# A nanobody against an LTXXQ motif protein, edit by edit

The starting design is a nanobody that sits across a largely helical face of its target, an LTXXQ motif family protein from Salinimicrobium.

Target sequence: MVTINKTYKLLLLISIAFLTSAITYSQTRTQPEASQELQEAAKEQVEYWENELSLTAKQSLLMEHKIIEFVFKKDNVIQSNLDKKEKSRQLLELKELENRDMRDILTKPQFDRYLMLQEQKIQQQNTDN

Starting nanobody: DVQLVESGGGLVQAGGSLRLSCAASGFTSGYDILYWGRQAPGKGREWVSGILVSTGRTAYASSVKGRFTISRDNAKNTLYLQMNNLKPEDTALYYCAKYDDHDWSKEYWGQGTQVTVSS

Predicted complex (target, then binder):
Amino acid sequence: MVTINKTYKLLLLISIAFLTSAITYSQTRTQPEASQELQEAAKEQVEYWENELSLTAKQSLLMEHKIIEFVFKKDNVIQSNLDKKEKSRQLLELKELENRDMRDILTKPQFDRYLMLQEQKIQQQNTDN
Amino acid sequence: DVQLVESGGGLVQAGGSLRLSCAASGFTSGYDILYWGRQAPGKGREWVSGILVSTGRTAYASSVKGRFTISRDNAKNTLYLQMNNLKPEDTALYYCAKYDDHDWSKEYWGQGTQVTVSS
Repeated sequence: MVTINKTYKLLLLISIAFLTSAITYSQTRTQPEASQELQEAAKEQVEYWENELSLTAKQSLLMEHKIIEFVFKKDNVIQSNLDKKEKSRQLLELKELENRDMRDILTKPQFDRYLMLQEQKIQQQNTDN
Repeated sequence: DVQLVESGGGLVQAGGSLRLSCAASGFTSGYDILYWGRQAPGKGREWVSGILVSTGRTAYASSVKGRFTISRDNAKNTLYLQMNNLKPEDTALYYCAKYDDHDWSKEYWGQGTQVTVSS
């Protein structure tokens, strides 16, 4: 019954397109790079967190890395042949891992606010539906 | 084995410039952030500048922003730090490093290269 967050669903769809482009680029001698669309989406997400959490330059760089890393990991689960129940379980696991990594980047007050803002988004989406 | 070898340090007068290099070998998948740190005698480590390989995004500590430039040569797997308008406060052992992609308590770094800025 839970309505999927429109922003989350849109980011997942954009991630699928970016992964296809990134796979094409991985045939070069250099390390794989995120597609331009993923880079722009990750930058927008980091700018949001910079404003809400007052990130240092180091924190912003590390957070951008983790956002991109977990976009790829979530997309791998979504594109897999696993059934719906197992996909949901693995996506929840990835969310827990992402939160752990953000806790290591952020101070305690920043991390508490990070979690609060994410929960507010989910509650707002459920109320509007 | 990941190995990082720094070079390009030396003695320079205040206002001068140096370019540090970091040659990386033993590269593993998931190697995605490279950074420069420094440590002055009797002080803790200071994060100086980093680059996110997947996006090319750079970041600088406020103490060096506008004077230092980080860059990377993909073909040579080499990280650079161009240091301009050097100050005596920049005197330190400079090292390049990377975080482990899956265990943030694990870092790989080199032995460092000494930079000494005389007044």

Residues are numbered sequentially along each chain, without an antibody numbering scheme. The binder's Ile33 (CDR1), Leu52 (CDR2) and Trp104 (CDR3) gather around target His65 and cover the nearby Leu61 and Leu62. The binder's framework residue Trp47 rests against target Lys58 and Leu61, while its Arg57 reaches the target's acidic Glu50 and Glu64. Every structure here, like every gain, loss or lack of change, is a computational estimate rather than a measurement.

## The rim near target Gln31

Trial 1. What does V53T do at binder Val53, which has no lasting contact with the target?

Result: The edit is predicted to be neutral, so the starting design remains the incumbent, the best design so far. Thr53 finds no steady partner either, which may explain this, although neighboring contacts shift.

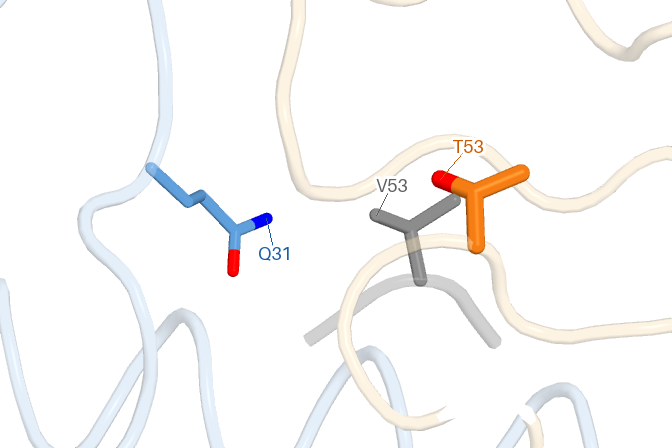
V53T near target Gln31, with the old side chain in gray, the new one in orange and the target in blue. Throughout, dashed lines are the polar contacts of just the one model drawn; the text goes by what most predictions agree on, which may be fewer bonds.

Trial 2. Binder Tyr31 only grazes target Gln31. What happens when Y31S removes its ring?

Result: Affinity is expected to stay about level, and the edit is not kept. Ser31 makes no steady contact, suggesting that the ring contributes little.

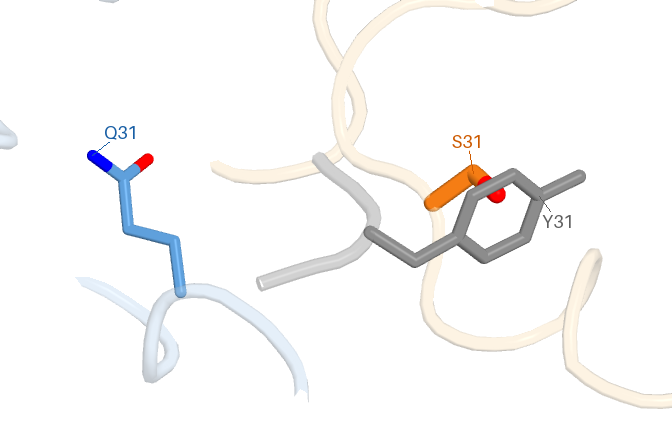
Y31S beside target Gln31.

## CDR2 and the target's glutamates

Trial 3. Binder Ser54 brushes target Pro32, Glu33, Ala34 and Gln39, while binder Arg57 forms salt bridges with target Glu50 and Glu64. What if S54R and R57N move the positive charge?

Result: The pair is expected to reduce affinity and is dropped. The variant has no reliable modelled position on the target. Lost salt bridges are a possible cause, but so is the added bulk at position 54.

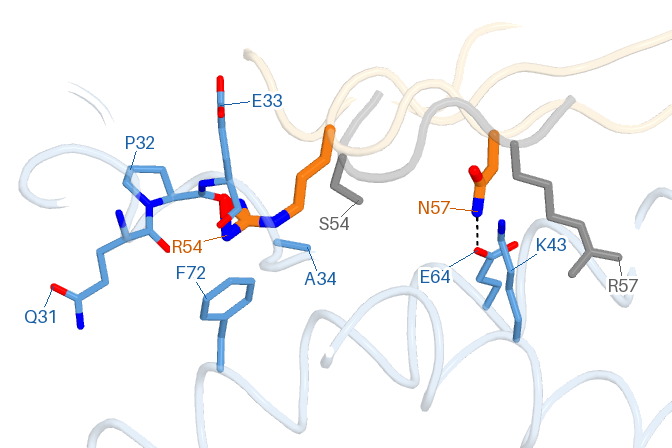
S54R and R57N, with target residues including Glu33, Lys43 and Glu64.

Trial 4. Binder Gly50 lies just within reach of target Leu61, and binder Tyr99 hydrogen-bonds to target Lys58 while resting on Leu62. How do G50R and Y99W fare?

Result: They are predicted to be strongly deleterious and are discarded. No convincing arrangement emerges, perhaps because one or both larger side chains crowd the target's leucines.

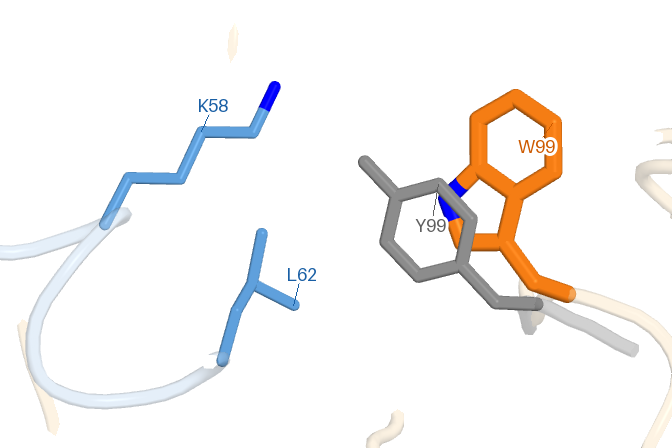
Y99W near target Lys58 and Leu62, with the variant overlaid on the earlier design's pose.

Trial 5. Besides pairing with the glutamates, binder Arg57 lies against target Leu61. What does R57M, long but uncharged, do here?

Result: This single edit is predicted to diminish binding sharply, so arginine stays. The complex cannot be placed with confidence. A likely reason is that methionine offers no polar partner to target Glu64.

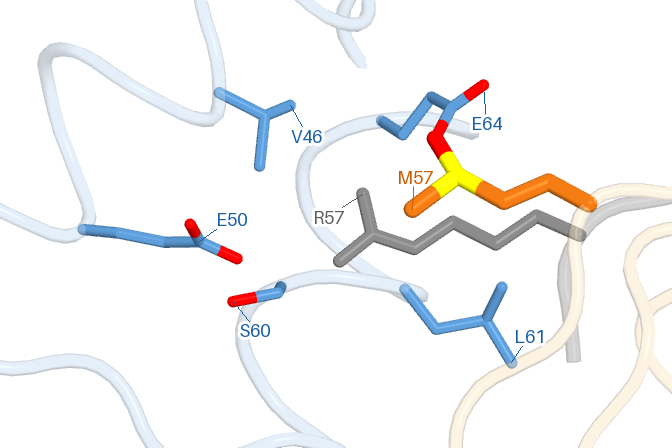
R57M with target Glu50, Leu61 and Glu64.

## Around target Glu64 and His65

Trial 6. Binder Tyr31 skims target Gln31, and binder Leu52 lies on target Leu61, Glu64 and His65. What comes of Y31D with L52Y?

Result: The pair is expected to enhance affinity and becomes the incumbent. Asp31 meets target Gln31, and a backbone hydrogen bond links it to target His65. Tyr52 covers target Glu64 and His65 and extends to Ile68. A broad ring plausibly suits this stretch of helix, though neither edit can take sole credit.

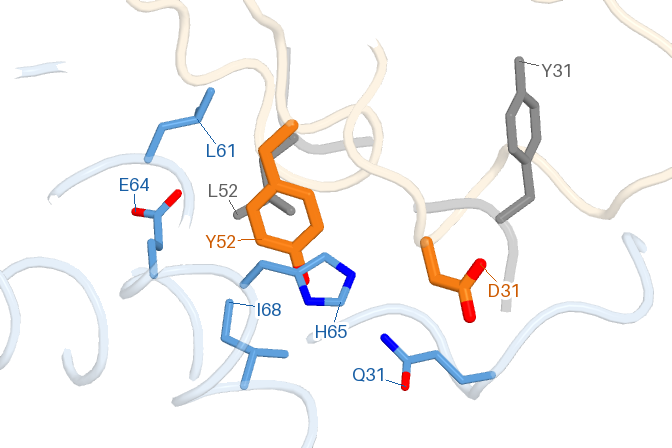
Y31D and L52Y with target Gln31, Glu64, His65 and Ile68.

Trial 7. Binder Arg57 now touches target Leu61 and forms a salt bridge with Glu64. What if R57S shortens it?

Result: The computed effect is neutral, and the incumbent stands. Ser57 hydrogen-bonds to target Glu64, and binder Tyr52 picks up target Leu61. In this setting, a small hydroxyl apparently substitutes for the charge.

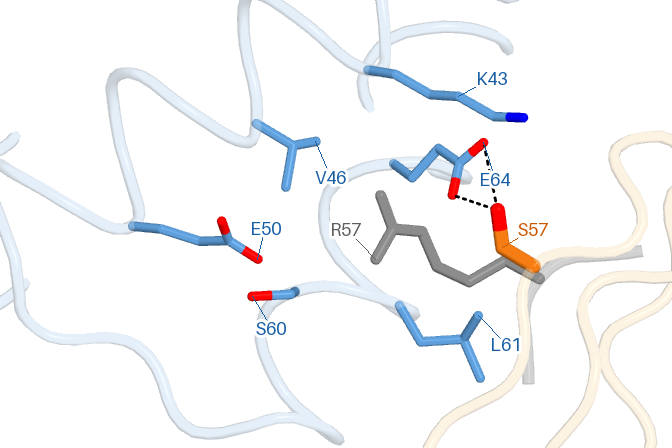
R57S with target Glu50, Ser60, Leu61 and Glu64.

Trial 8. Binder Thr55 touches target Gln39 and hydrogen-bonds to Glu64, while binder Tyr99 leans on target Leu62. What follows from T55R and Y99F?

Result: Predicted binding hardly moves, and neither edit is retained. Arg55 hydrogen-bonds to target Gln39 instead and reaches Ile68, while Phe99 stays on target Leu62. The gains may be offset by losses, including binder Asp31's backbone bond with target His65.

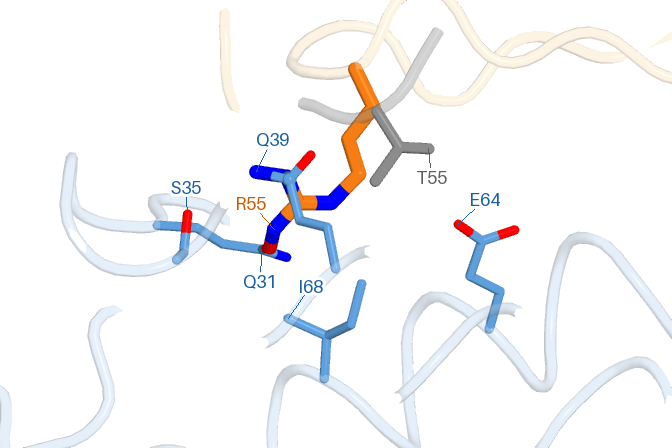
T55R with target Gln39, Glu64 and Ile68.

Trial 9. Binder Ile33 nestles among target Leu61, Leu62 and His65. How does the site respond to I33E?

Result: The edit is computed to be highly unfavorable and is rejected. Glu33 keeps target His65 but loses both leucines, and hydrogen bonds involving binder Asp31 and Thr55 disappear. A carboxylate probably pays too much to shed water beside such a nonpolar patch.

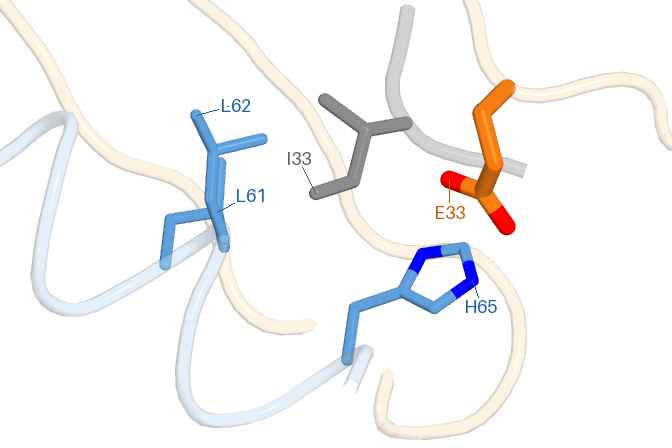
I33E among target Leu61, Leu62 and His65.

Trial 10. Binder Ile51 scarcely reaches target Leu61, and binder Arg57 pairs with target Glu64. What is the effect of I51W and R57K?

Result: Together they are expected to hurt, and both are set aside. Lys57 keeps the salt bridge and adds target Ser60, Trp51 remains marginal, and binder Thr55 loses its hydrogen bond to target Glu64. The bulky tryptophan may disturb the loop, but the two effects cannot be separated.

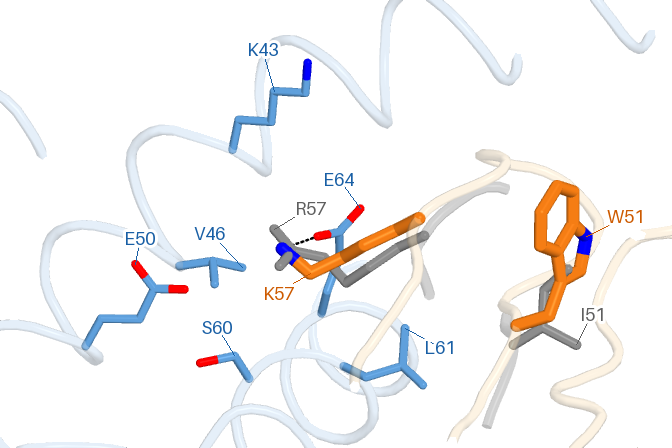
I51W and R57K with target Ser60, Leu61 and Glu64.

## CDR3 and CDR1 beside target Leu62

Trial 11. Binder Trp104 sits against target Leu62, His65, Lys66 and Ile105. What does the smaller ring of W104F change?

Result: W104F is predicted to boost binding and joins the incumbent. Phe104 touches the same residues, and binder Tyr52 gains target Leu61. Phenylalanine may fit more comfortably, though the contacts alone do not establish why.

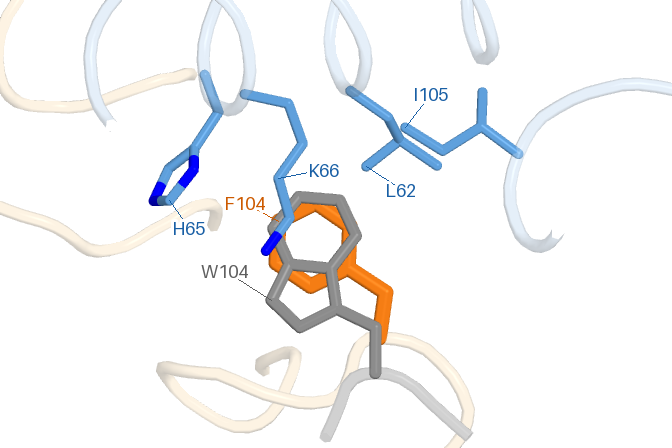
W104F against target Leu62, His65, Lys66 and Ile105.

Trial 12. Binder Asp31 has hydrogen bonds with target Gln31 and His65, and binder Ile33 covers target Leu61, Leu62 and His65. What about D31K with I33M?

Result: These edits are expected to reduce affinity greatly and go no further. The binding geometry becomes uncertain. The reversed charge, the longer and more flexible methionine, or both could unsettle CDR1.

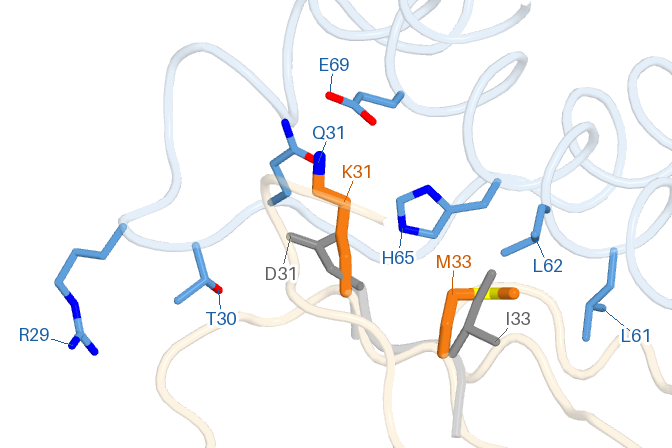
D31K and I33M with target residues including Arg29, Gln31, Leu62 and His65.

## The loops along the target helix

Trial 13. In this incumbent, binder Arg57 bridges to target Glu50 and Glu64, while binder Asp101 lightly touches target His65. How does R57S behave alongside D101S?

Result: The combination is predicted to be beneficial, and both edits carry forward. Ser57 hydrogen-bonds to target Glu64, and Ser101 remains at the fringe of target His65. Since R57S alone is neutral in trial 7, removing the aspartate's charge may matter, but the incumbent has also changed since then.

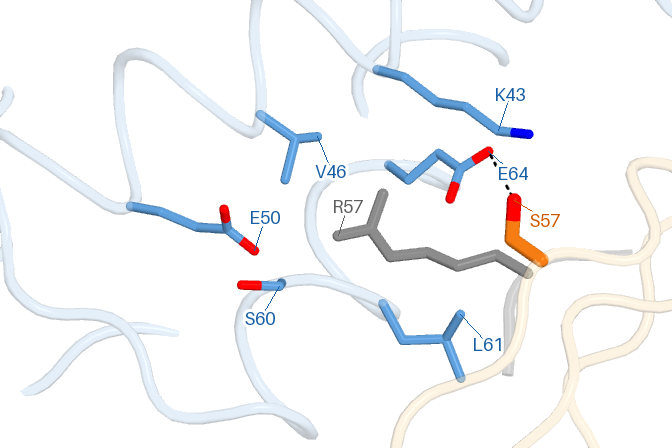
R57S with target Lys43, Glu50, Leu61 and Glu64.

Trial 14. Binder Ser57 bonds to target Glu64, and binder Ala59 tucks against target Ala57 and Leu61. What happens when S57T and A59V add branches?

Result: They are expected to hurt badly, leaving the incumbent in place. No dependable complex is modelled. Space against the helix may be too tight for one or both branched side chains.

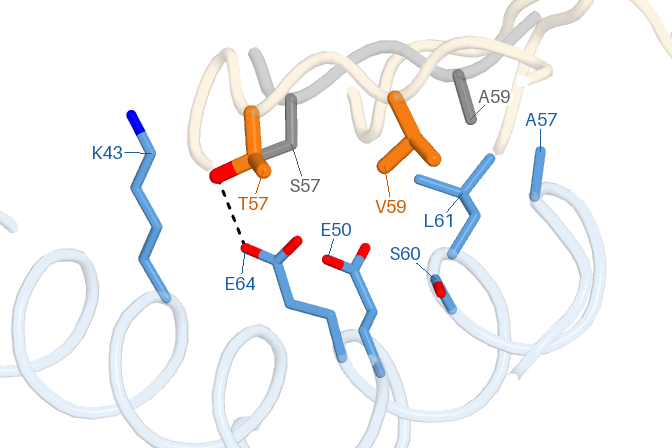
S57T and A59V with target Ala57, Leu61 and Glu64.

Trial 15. Binder Tyr52 spans target Leu61, Glu64, His65 and Ile68, next to the bond between binder Ser57 and target Glu64. What if Y52F and S57G remove both hydroxyls?

Result: Binding is predicted to diminish steeply, and neither edit survives. The nanobody's placement is unresolved. Losing polar groups near target Glu64 could be responsible, as could the flexibility of glycine.

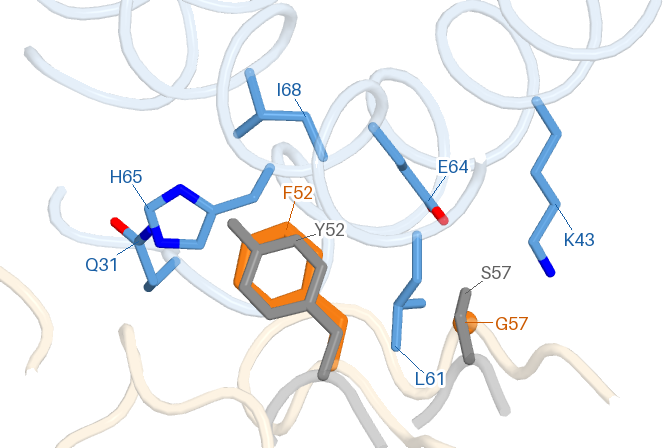
Y52F and S57G with target Leu61, Glu64, His65 and Ile68.

Trial 16. Binder Gly50 sits at the edge of target Leu61, where binder Tyr52's contact along the helix begins. Where do G50I and Y52H lead?

Result: The pair is computed to be very unfavorable and is dropped. There is no trustworthy structure to inspect, but isoleucine may crowd the interface, and histidine offers less nonpolar surface than tyrosine.

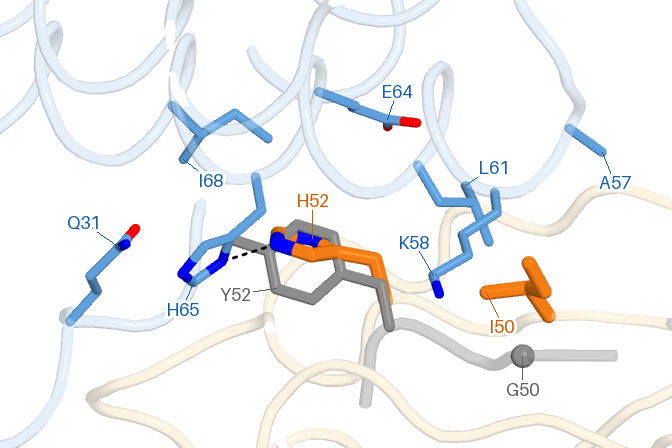
G50I and Y52H with target Lys58, Leu61, Glu64 and His65.

Trial 17. Binder Ile33 contacts target Leu61, Leu62 and His65, and binder Ser101 just brushes that histidine. What do I33T and S101T bring?

Result: They are expected to help, giving a new incumbent. Thr33 keeps both leucine contacts and hydrogen-bonds to target His65, while Thr101 gains a backbone hydrogen bond with the same residue. Unlike glutamate, threonine at position 33 seems to add polarity while preserving nonpolar contact, although its share of the gain is unknown.

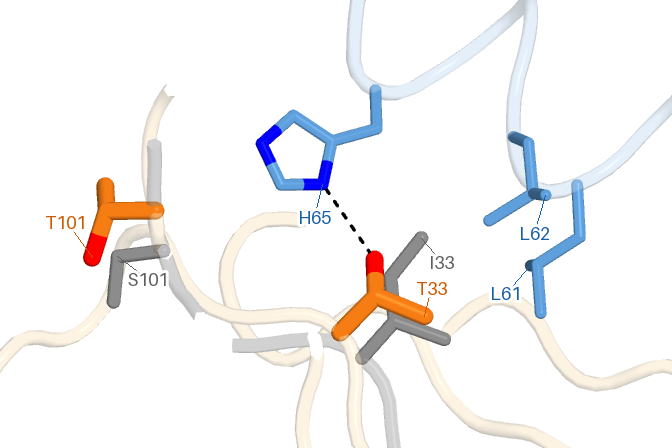
I33T and S101T with target Leu61, Leu62 and His65.

Trial 18. Binder Tyr52 still covers target Leu61, Glu64, His65 and Ile68, and binder Ala59 meets target Ala57 and Leu61. How do Y52H and A59L fare?

Result: The edits are predicted to be severely deleterious and are not adopted. No clear binding mode appears. Reduced coverage at position 52 and crowding at 59 are both plausible causes.

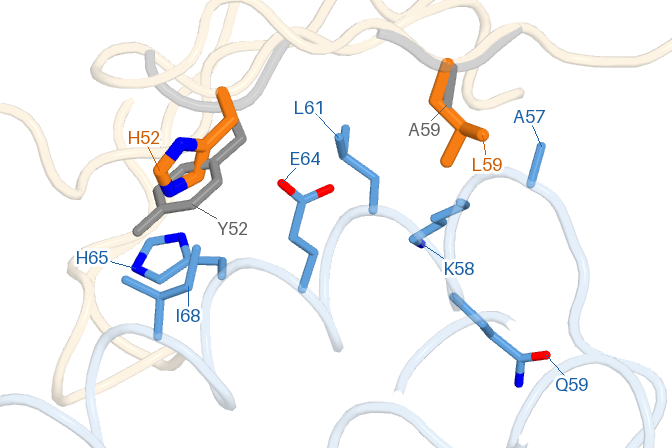
Y52H and A59L with target Ala57, Leu61, Glu64 and His65, the variant overlaid on the earlier design's pose.

## The whole interface

The best design overall comes from trial 17 and carries Y31D, I33T, L52Y, R57S, D101T and W104F. It is predicted to bind far better than the start, and its interface is modelled with confidence.

Final nanobody: DVQLVESGGGLVQAGGSLRLSCAASGFTSGDDTLYWGRQAPGKGREWVSGIYVSTGSTAYASSVKGRFTISRDNAKNTLYLQMNNLKPEDTALYYCAKYDTHDFSKEYWGQGTQVTVSS

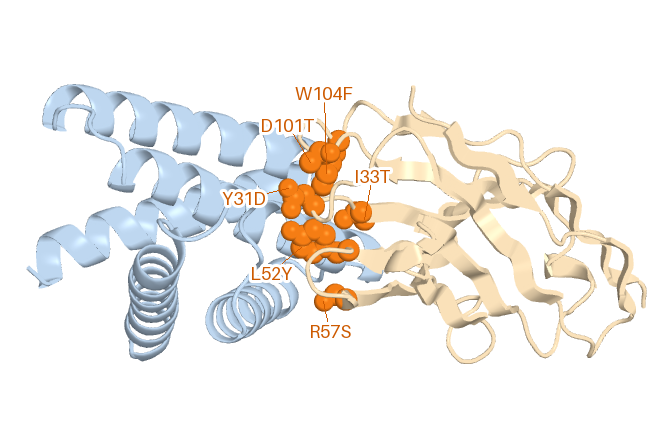
The final complex, with the target in pale blue, the binder in pale orange and side chains that differ from the start as orange spheres.

The predictions favor a binder that covers target Leu61 and Leu62 while offering hydrogen bonds to Glu64 and His65. Aromatic rings supply much of the cover: binder Tyr52 lies along the helix, Phe104 is preferred to tryptophan, and Trp47 and Tyr99 rest on the leucines. Small polar residues complete the fit, with binder Thr55 and Ser57 bonding to target Glu64, and binder Thr33 to target His65. Backbone bonds also link that histidine to binder Asp31 and Thr101, while binder His102 engages target Lys66 and Glu69.

The clearest things to avoid in the binder, each seen in a single edit, are glutamate at position 33 and methionine at 57. Larger residues at 50 or 59 and replacements for Tyr52 are also disfavored, though they appear only in paired edits. On this helix, the predictions favor well-sized rings over the nonpolar patches and compact hydrogen-bonding side chains beside them.